# Fitting a helical minibinder to a Copia-like domain from Cuscuta campestris

How do you cover a greasy patch of protein when charged residues sit around its edge? That is the problem at this site on the Retrotransposon Copia-like N-terminal domain-containing protein of Cuscuta campestris. Its helices expose leucine, valine and methionine beside arginine, glutamate and aspartate, so a binder has to bury hydrocarbon while leaving each charge with water or a partner.

Target sequence: MDSDKTTDKSPSTTSSNSPHLAFTAISNVKLHVPIQLSFSQPNYKKWSRLFLLLVRRFNLHGFLSGSKIPSSADDDEWFQLDAVLQGWILSTVTDEVSDLVISSTSTASELWHMIHALFHDNKPARAMQLEHQFRTTVKGTMSMATYCQTLRNMADWLDDVDAPVSESQLVLQLLRGLPDDL

Starting binder: GRYTPEEAARRARVLMDLFREDLSGELPATDEERADARELYRMATRTIGGMTPEQIAAFFNQGQ

Computed backbone of the complex, before any changes:
Amino acid sequence: MDSDKTTDKSPSTTSSNSPHLAFTAISNVKLHVPIQLSFSQPNYKKWSRLFLLLVRRFNLHGFLSGSKIPSSADDDEWFQLDAVLQGWILSTVTDEVSDLVISSTSTASELWHMIHALFHDNKPARAMQLEHQFRTTVKGTMSMATYCQTLRNMADWLDDVDAPVSESQLVLQLLRGLPDDL
Amino acid sequence: GRYTPEEAARRARVLMDLFREDLSGELPATDEERADARELYRMATRTIGGMTPEQIAAFFNQGQ
Repeated sequence: MDSDKTTDKSPSTTSSNSPHLAFTAISNVKLHVPIQLSFSQPNYKKWSRLFLLLVRRFNLHGFLSGSKIPSSADDDEWFQLDAVLQGWILSTVTDEVSDLVISSTSTASELWHMIHALFHDNKPARAMQLEHQFRTTVKGTMSMATYCQTLRNMADWLDDVDAPVSESQLVLQLLRGLPDDL
Repeated sequence: GRYTPEEAARRARVLMDLFREDLSGELPATDEERADARELYRMATRTIGGMTPEQIAAFFNQGQ
């Protein structure tokens, strides 16, 4: 990164081109989003929440929503921040997810919305798969805390694919998943 | 599987004991994990907390 921080002391006529703090955090995104978005463990809701917290911390939400657009084709900082966000997204998803979206998108906003669509297209088929996973989840040797979090996460994902779990269904699975010999 | 009233009541007692242990704060847990467990405890209490063993068995077998 070409930092001009020492030149930022120049006369009051200098531009406001001070490097955005996001450029200093490129290598540390895993500290803020310590999970990978994957098809094998349905975790979109948790991943997206963690990612949005990171983006809000750096005031970059407009790049994801699409509300912040470049002022011109020469708006270098916009394109650099957009590239940082694309890198953050792609480094926090599995290769399988990135392979599906990387060739058809050119902005962080497009990438963000494509990933959302990817995890929400074909909802009936995904709901059936997630319902099966939910009904077969057992406590086994997990702690109660881990068991609860696992079921809560699956319920959240089922809500995202329009197959929400009722309180009765959740309580039923809590009971069903207990070991037989307790 | 189908549950007898005795088996259903036992599983309900085990569930509530596990929630009580988890909520006691003696086991390592994050604030998020405790909130999830507290929410699920409230759901379990609303759903089965006043039922007889026969009612719990009917609930469990109905949900199969």

The binder has 64 residues in three helices, so any three-digit residue number belongs to the target. Each round modifies the incumbent, meaning the best design so far, and is compared with it. All structures and outcomes here are computed predictions, and none has been confirmed by experiment.

## 1. Phe59Ile

With Phe59Ile, in the binder's third helix, predicted affinity falls sharply. The phenylalanine ring lies across target Ser168, Val171, Leu172 and Leu175, whereas isoleucine reaches only Leu172. Binder Arg11 also loses its hydrogen bonds to the backbone of Leu175 and Leu178, so the cost probably extends beyond the missing ring. Phe59 stays.

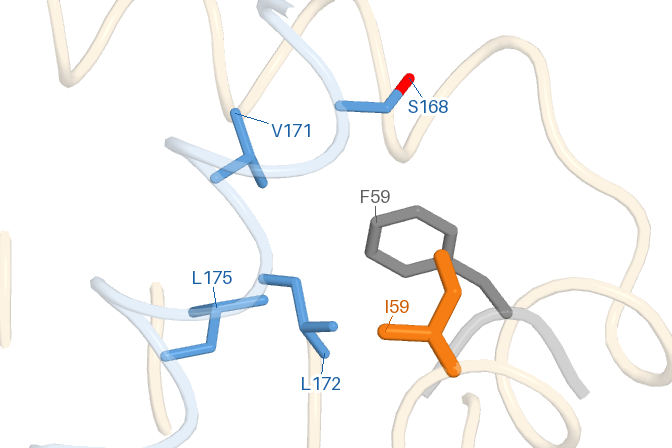
Phe59Ile, with the old side chain in gray, the new one in orange, and target Ser168, Val171, Leu172 and Leu175 in blue. Dashes in these pictures mark polar contacts in a single prediction; the description keeps to bonds found in a majority of the models.

## 2. Gly63Glu

Gly63Glu, in the binder's C-terminal tail, leaves predicted affinity about the same. Glycine makes a backbone hydrogen bond to target Arg176, while glutamate only grazes that residue. Although the charges are complementary, no salt bridge appears, and the substitution is not kept.

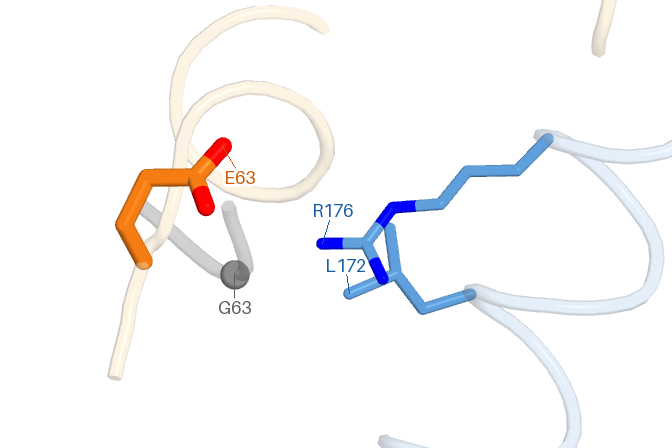
Gly63Glu beside target Leu172 and Arg176.

## 3. Arg46Lys

Predicted affinity falls with Arg46Lys in the second helix. Arginine forms a salt bridge with target Glu167, but lysine finds no lasting contact despite carrying the same charge. Arginine's longer reach and broad guanidinium group probably make the pairing possible, and the incumbent retains it.

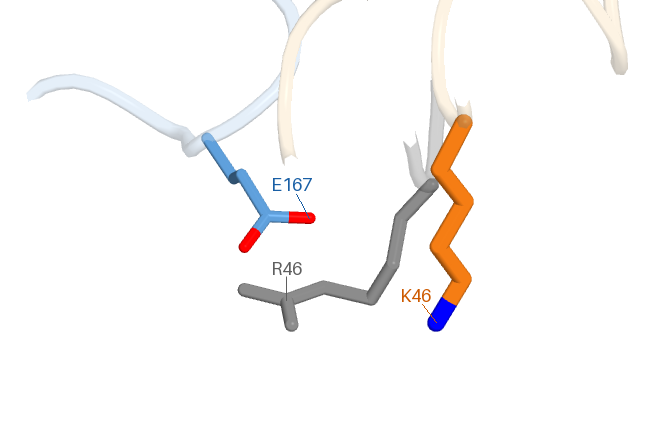
Arg46Lys near target Glu167.

## 4. Glu39Arg, Arg46Val and Ile48Phe

Combining Glu39Arg, Arg46Val and Ile48Phe in the second helix makes predicted affinity fall steeply. Position 39 trades a salt bridge with target Arg152 for a like charge beside it, and Val46 gives up the bridge to Glu167. Phe48 touches Leu175, as isoleucine does. The whole binder shifts, and Arg11 loses some of its backbone hydrogen bonds. Poor charge matching is a plausible cause, but the blame cannot be divided. All three are discarded.

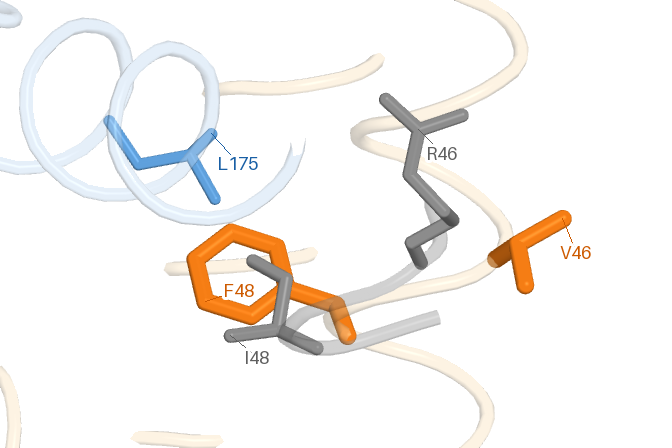
Ile48Phe and Arg46Val with target Leu175, the old binder superimposed on the new pose.

## 5. Leu15Ala

Leu15Ala shortens a side chain in the first helix, and predicted affinity falls. Leucine rests against target Leu174 and Leu175, while alanine merely skims Leu175 and Leu178. Nearby binder Leu18 also loses contact with Lys139 and Met144. A methyl group seems too small to fill this hydrophobic space, so Leu15 remains.

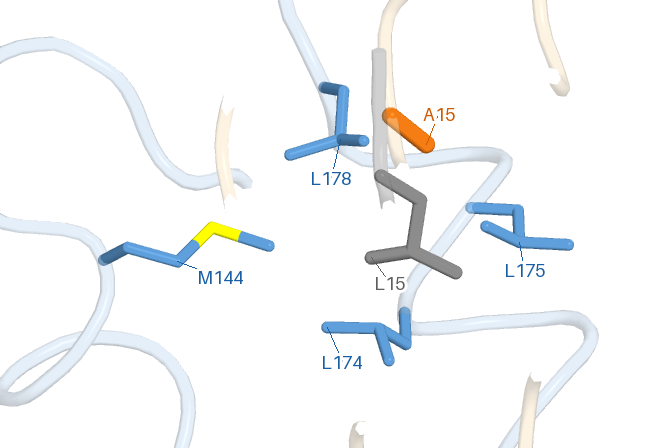
Leu15Ala among target Met144, Leu174, Leu175 and Leu178.

## 6. Met43Ile

Predicted affinity rises with Met43Ile in the second helix. Methionine contacts target Glu167 and Leu170; isoleucine keeps only Glu167, while binder Leu15 picks up Leu178. These contacts do not readily explain the gain. The Ile43 variant becomes the incumbent.

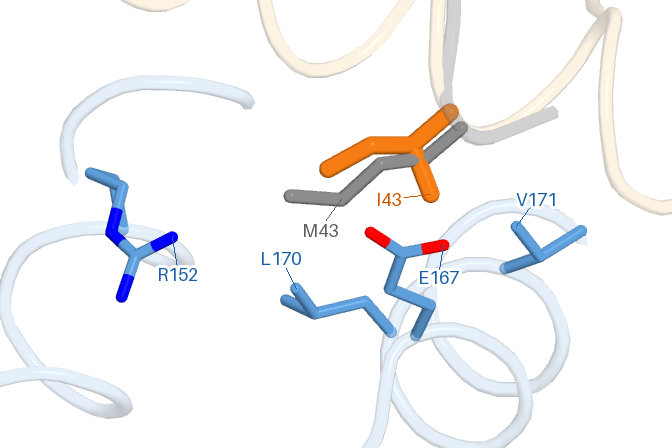
Met43Ile facing target Arg152, Glu167, Leu170 and Val171.

## 7. Glu33Gln, Phe59Lys and Phe60Val

Together, Glu33Gln, Phe59Lys and Phe60Val leave predicted affinity essentially level. In the second helix, Gln33 adds a hydrogen bond to target Gln149 and contact with Ala145. In the third, Lys59 only brushes Ser168 and Leu172, and Val60 keeps Leu172 but loses Leu175 and Arg176. Binder Gln64 gains a backbone hydrogen bond to Arg135.

The new polar contacts may offset the lost packing, though nothing isolates that effect. Evidently, removing the ring at 59 is not always as costly as in round 1. The incumbent stands.

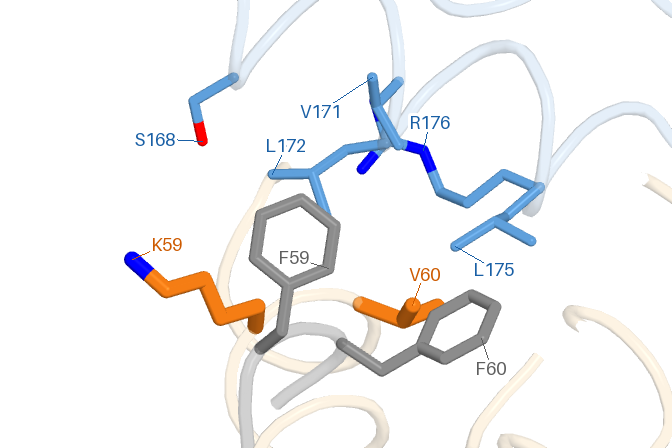
Phe59Lys and Phe60Val over target Ser168, Val171, Leu172, Leu175 and Arg176.

## 8. Phe59Trp

Phe59Trp makes no appreciable difference to predicted affinity. Tryptophan covers the same target residues as phenylalanine and adds a hydrogen bond to Ser168. Meanwhile, binder Ile48 leaves Leu175 and Gly63 loses its bond to Arg176. The surface appears to accommodate a larger ring without net benefit, and Phe59 is retained.

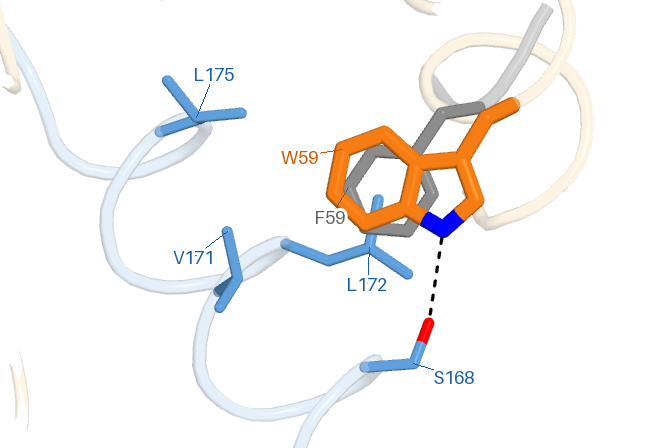
Phe59Trp against target Ser168, Val171, Leu172 and Leu175.

## 9. Phe19Leu

After Phe19Leu in the first helix, predicted affinity falls. Phenylalanine spans target Met144, Cys148 and Leu174, but leucine reaches only Met144, and binder Leu15, Leu18 and Ala37 shed contacts too. Leucine is also hydrophobic, which suggests that the ring's size and shape matter in this design. Phe19 stays.

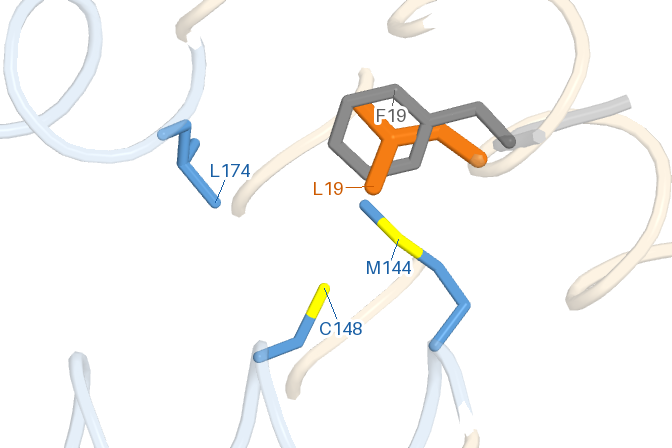
Phe19Leu beside target Met144, Cys148 and Leu174.

## 10. Tyr3Arg

Predicted affinity holds steady with Tyr3Arg in the N-terminal loop. A glancing contact with target Asp180 becomes a salt bridge. The new pair may add little because binder Arg11 already engages that aspartate, and because water competes for exposed charges. It is not carried forward.

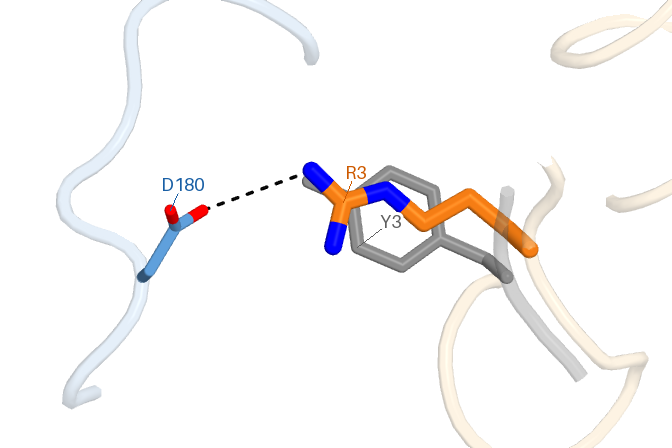
Tyr3Arg next to target Asp180.

## 11. Leu15Ile

Leu15Ile swaps one isomer for another, and predicted affinity falls a long way. Isoleucine keeps target Leu175 and Leu178 but exchanges Leu174 for Leu182. Binder Arg11 no longer lies against Leu178, and the bridge from Glu39 to Arg152 disappears. Both alanine and isoleucine miss Leu174, suggesting that leucine, which branches farther from the backbone, has the shape to reach it. The incumbent keeps Leu15.

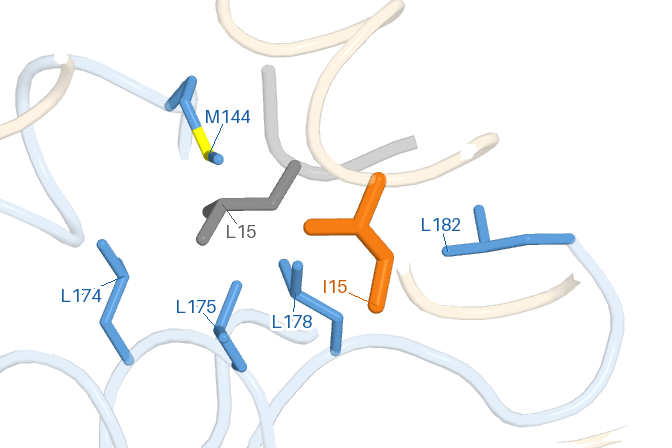
Leu15Ile among target Met144, Leu174, Leu175, Leu178 and Leu182.

## 12. Asp22Val

With Asp22Val in the first helix, predicted affinity rises. Both side chains sit against target Met144 and Ala145, although valine lacks aspartate's hydrogen bond to the Ala145 backbone. The likely advantage is that valine covers this nonpolar spot without stripping water from a carboxylate. The gain comes despite losing the Glu39 bridge to Arg152 and the Gly63 bond to Arg176. Val22 joins Ile43 in the incumbent.

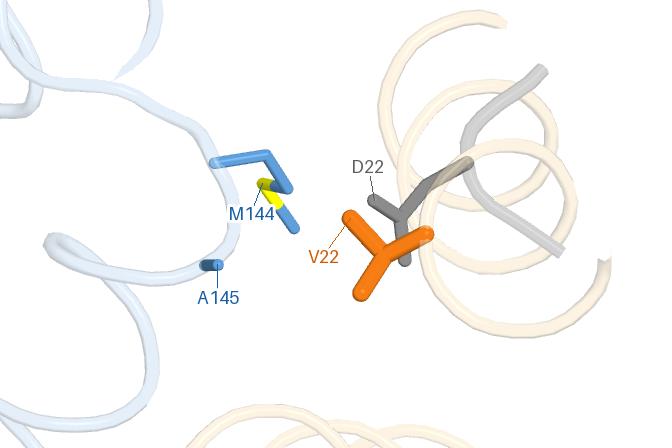
Asp22Val against target Met144 and Ala145.

## 13. Glu32Asp

Glu32Asp, in the second helix, leaves predicted affinity practically unchanged. Either acid makes only marginal contact with target Gln149, so shortening the side chain presumably disturbs little. Glu32 remains.

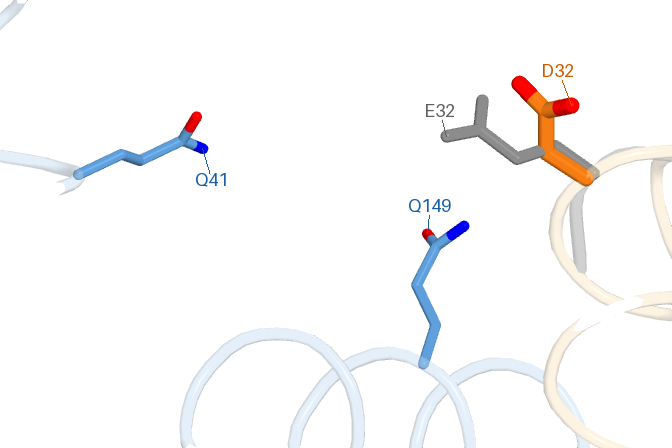
Glu32Asp with the target's Gln41 and Gln149.

## 14. Ile43Phe

Predicted affinity is about the same after Ile43Phe. The ring keeps target Glu167 and adds Leu170. Elsewhere, binder Glu39 regains its bridge to Arg152, Ala44 meets Val171 and Thr47 meets Ser168. As in round 6, the extent of contact is a poor guide to the outcome at this position. Ile43 stays.

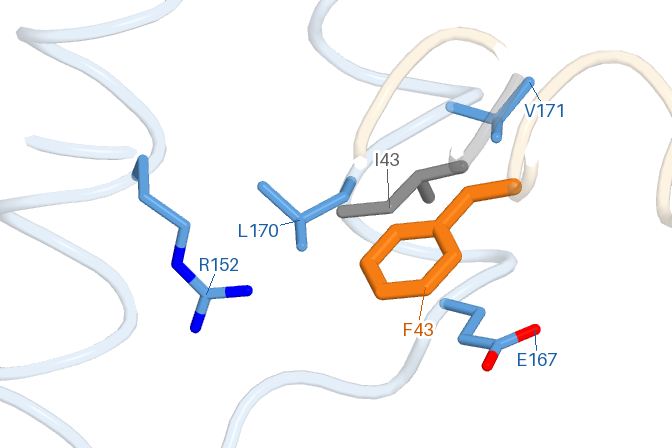
Ile43Phe facing target Arg152, Glu167, Leu170 and Val171.

## 15. Leu18Tyr, Asp36Leu and Phe60Met

Leu18Tyr, Asp36Leu and Phe60Met place one substitution in each helix, and predicted affinity rises. Tyr18 keeps target Met144 and trades Lys139 for Ala145. Leu36 adds Cys148 to the contacts aspartate makes with Gln149 and Arg152. Met60 releases Leu172, stays on Leu175 and Arg176, and makes a backbone hydrogen bond to Arg176. Binder Phe19, meanwhile, comes away from Met144 and Cys148.

Replacing an aspartate with hydrocarbon echoes round 12, but no single substitution can be credited. All three enter the incumbent.

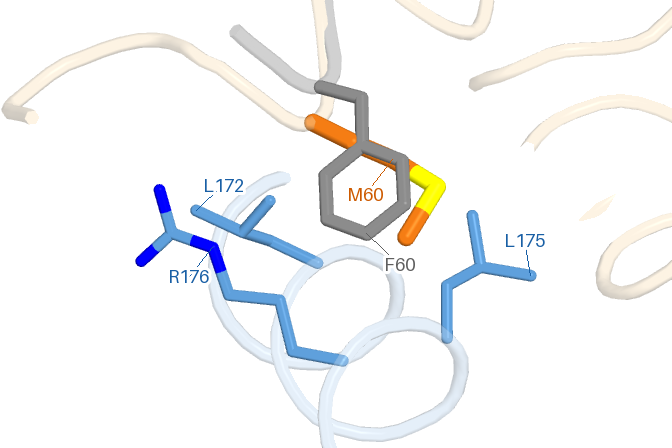
Phe60Met beside target Leu172, Leu175 and Arg176.

## 16. Leu36Ile, Ile43Ala and Ile56Leu

The combination of Leu36Ile, Ile43Ala and Ile56Leu has little effect on predicted affinity. Ile36 keeps target Cys148 and Gln149 but loses Arg152, and Ala43 still touches Glu167. In the third helix, position 56 loses a faint contact with Leu175. Binder Ala44 and Ile48 gain contact with Val171 and Leu175 respectively, perhaps compensating. Bulk at 43 seems dispensable in this setting, but the incumbent is unchanged.

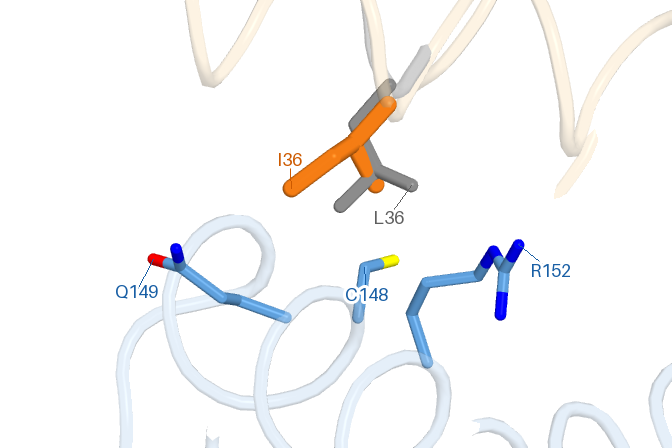
Leu36Ile near target Cys148, Gln149 and Arg152.

## 17. Ala12Lys, Tyr18Pro and Arg46Pro

Predicted affinity falls when Ala12Lys, Tyr18Pro and Arg46Pro are made together. Position 12 hardly engages target Leu175 either way. Pro18 keeps Met144 but loses Ala145, and Pro46 abandons the Glu167 salt bridge. Proline also lacks the backbone NH that helical hydrogen bonding needs, so it may strain both helices. These effects cannot be separated, and the set is dropped.

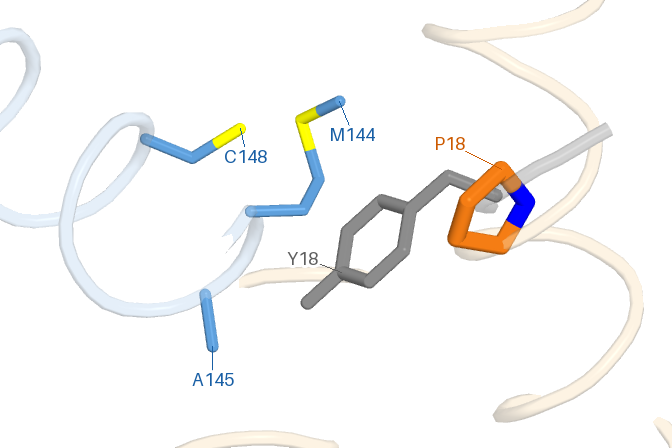
Tyr18Pro beside target Met144, Ala145 and Cys148.

## 18. Arg10Tyr

Arg10Tyr, in the first helix, leaves predicted affinity roughly where it is. Arginine sits at the fringe of target Asp180, whereas tyrosine leans on Asp181, and binder Arg11 loses its packing against Leu175. This looks like an even exchange at the rim, and Arg10 stays.

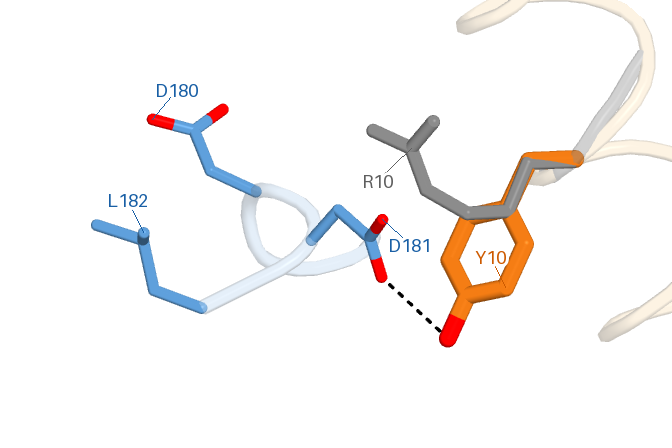
Arg10Tyr near target Asp180, Asp181 and Leu182.

## What this target wants from a binder

The best design overall is the incumbent from round 15, carrying Leu18Tyr, Asp22Val, Asp36Leu, Met43Ile and Phe60Met. Its predicted affinity is far higher than that of the starting binder, and its interface is modelled with confidence.

Final binder: GRYTPEEAARRARVLMDYFREVLSGELPATDEERALARELYRIATRTIGGMTPEQIAAFMNQGQ

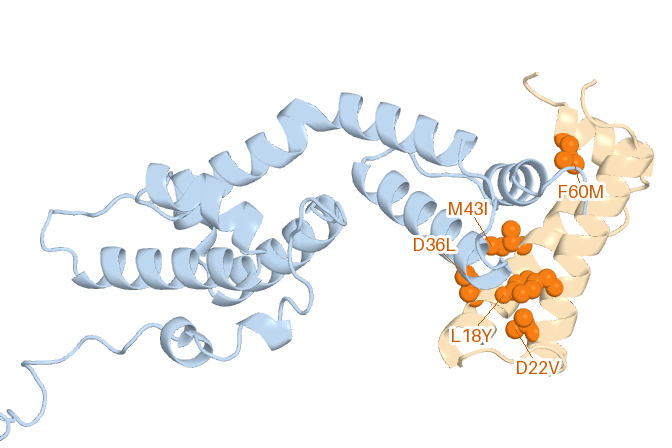
The final complex, with the target in pale blue, the binder in pale orange and the side chains that differ from the start as orange spheres.

The predictions favor a well-shaped hydrophobic center. Leucine at binder position 15 covers target Leu174 and Leu175, supported by Leu40 and Thr47, which are not varied here. Phenylalanine or tryptophan at 59 spans the surface from Ser168 to Leu175, although lysine is tolerated in one combination. Along the target helix from Met144 to Arg152, they favor uncharged side chains: valine at 22 and, as a group with Met60, Tyr18 and Leu36. Position 43 is more permissive, with isoleucine ahead of methionine and level with phenylalanine.

At the edge, the predictions favor arginine at 46 opposite Glu167. Arg11, also never varied, pairs with Asp180 and hydrogen bonds to the target backbone, while Glu39 faces Arg152 in a bridge that comes and goes. An extra salt bridge from the N-terminal loop brings no clear predicted gain.

The substitutions to avoid on this evidence are alanine or isoleucine at 15, isoleucine at 59, lysine at 46 and, at least while Phe19 contacts the target, leucine at 19. Helical prolines and a positive charge facing Arg152 also look unfavorable, though both appear only in combinations. Several of these swaps look conservative on paper, so check reach and shape as well as charge and hydrophobicity.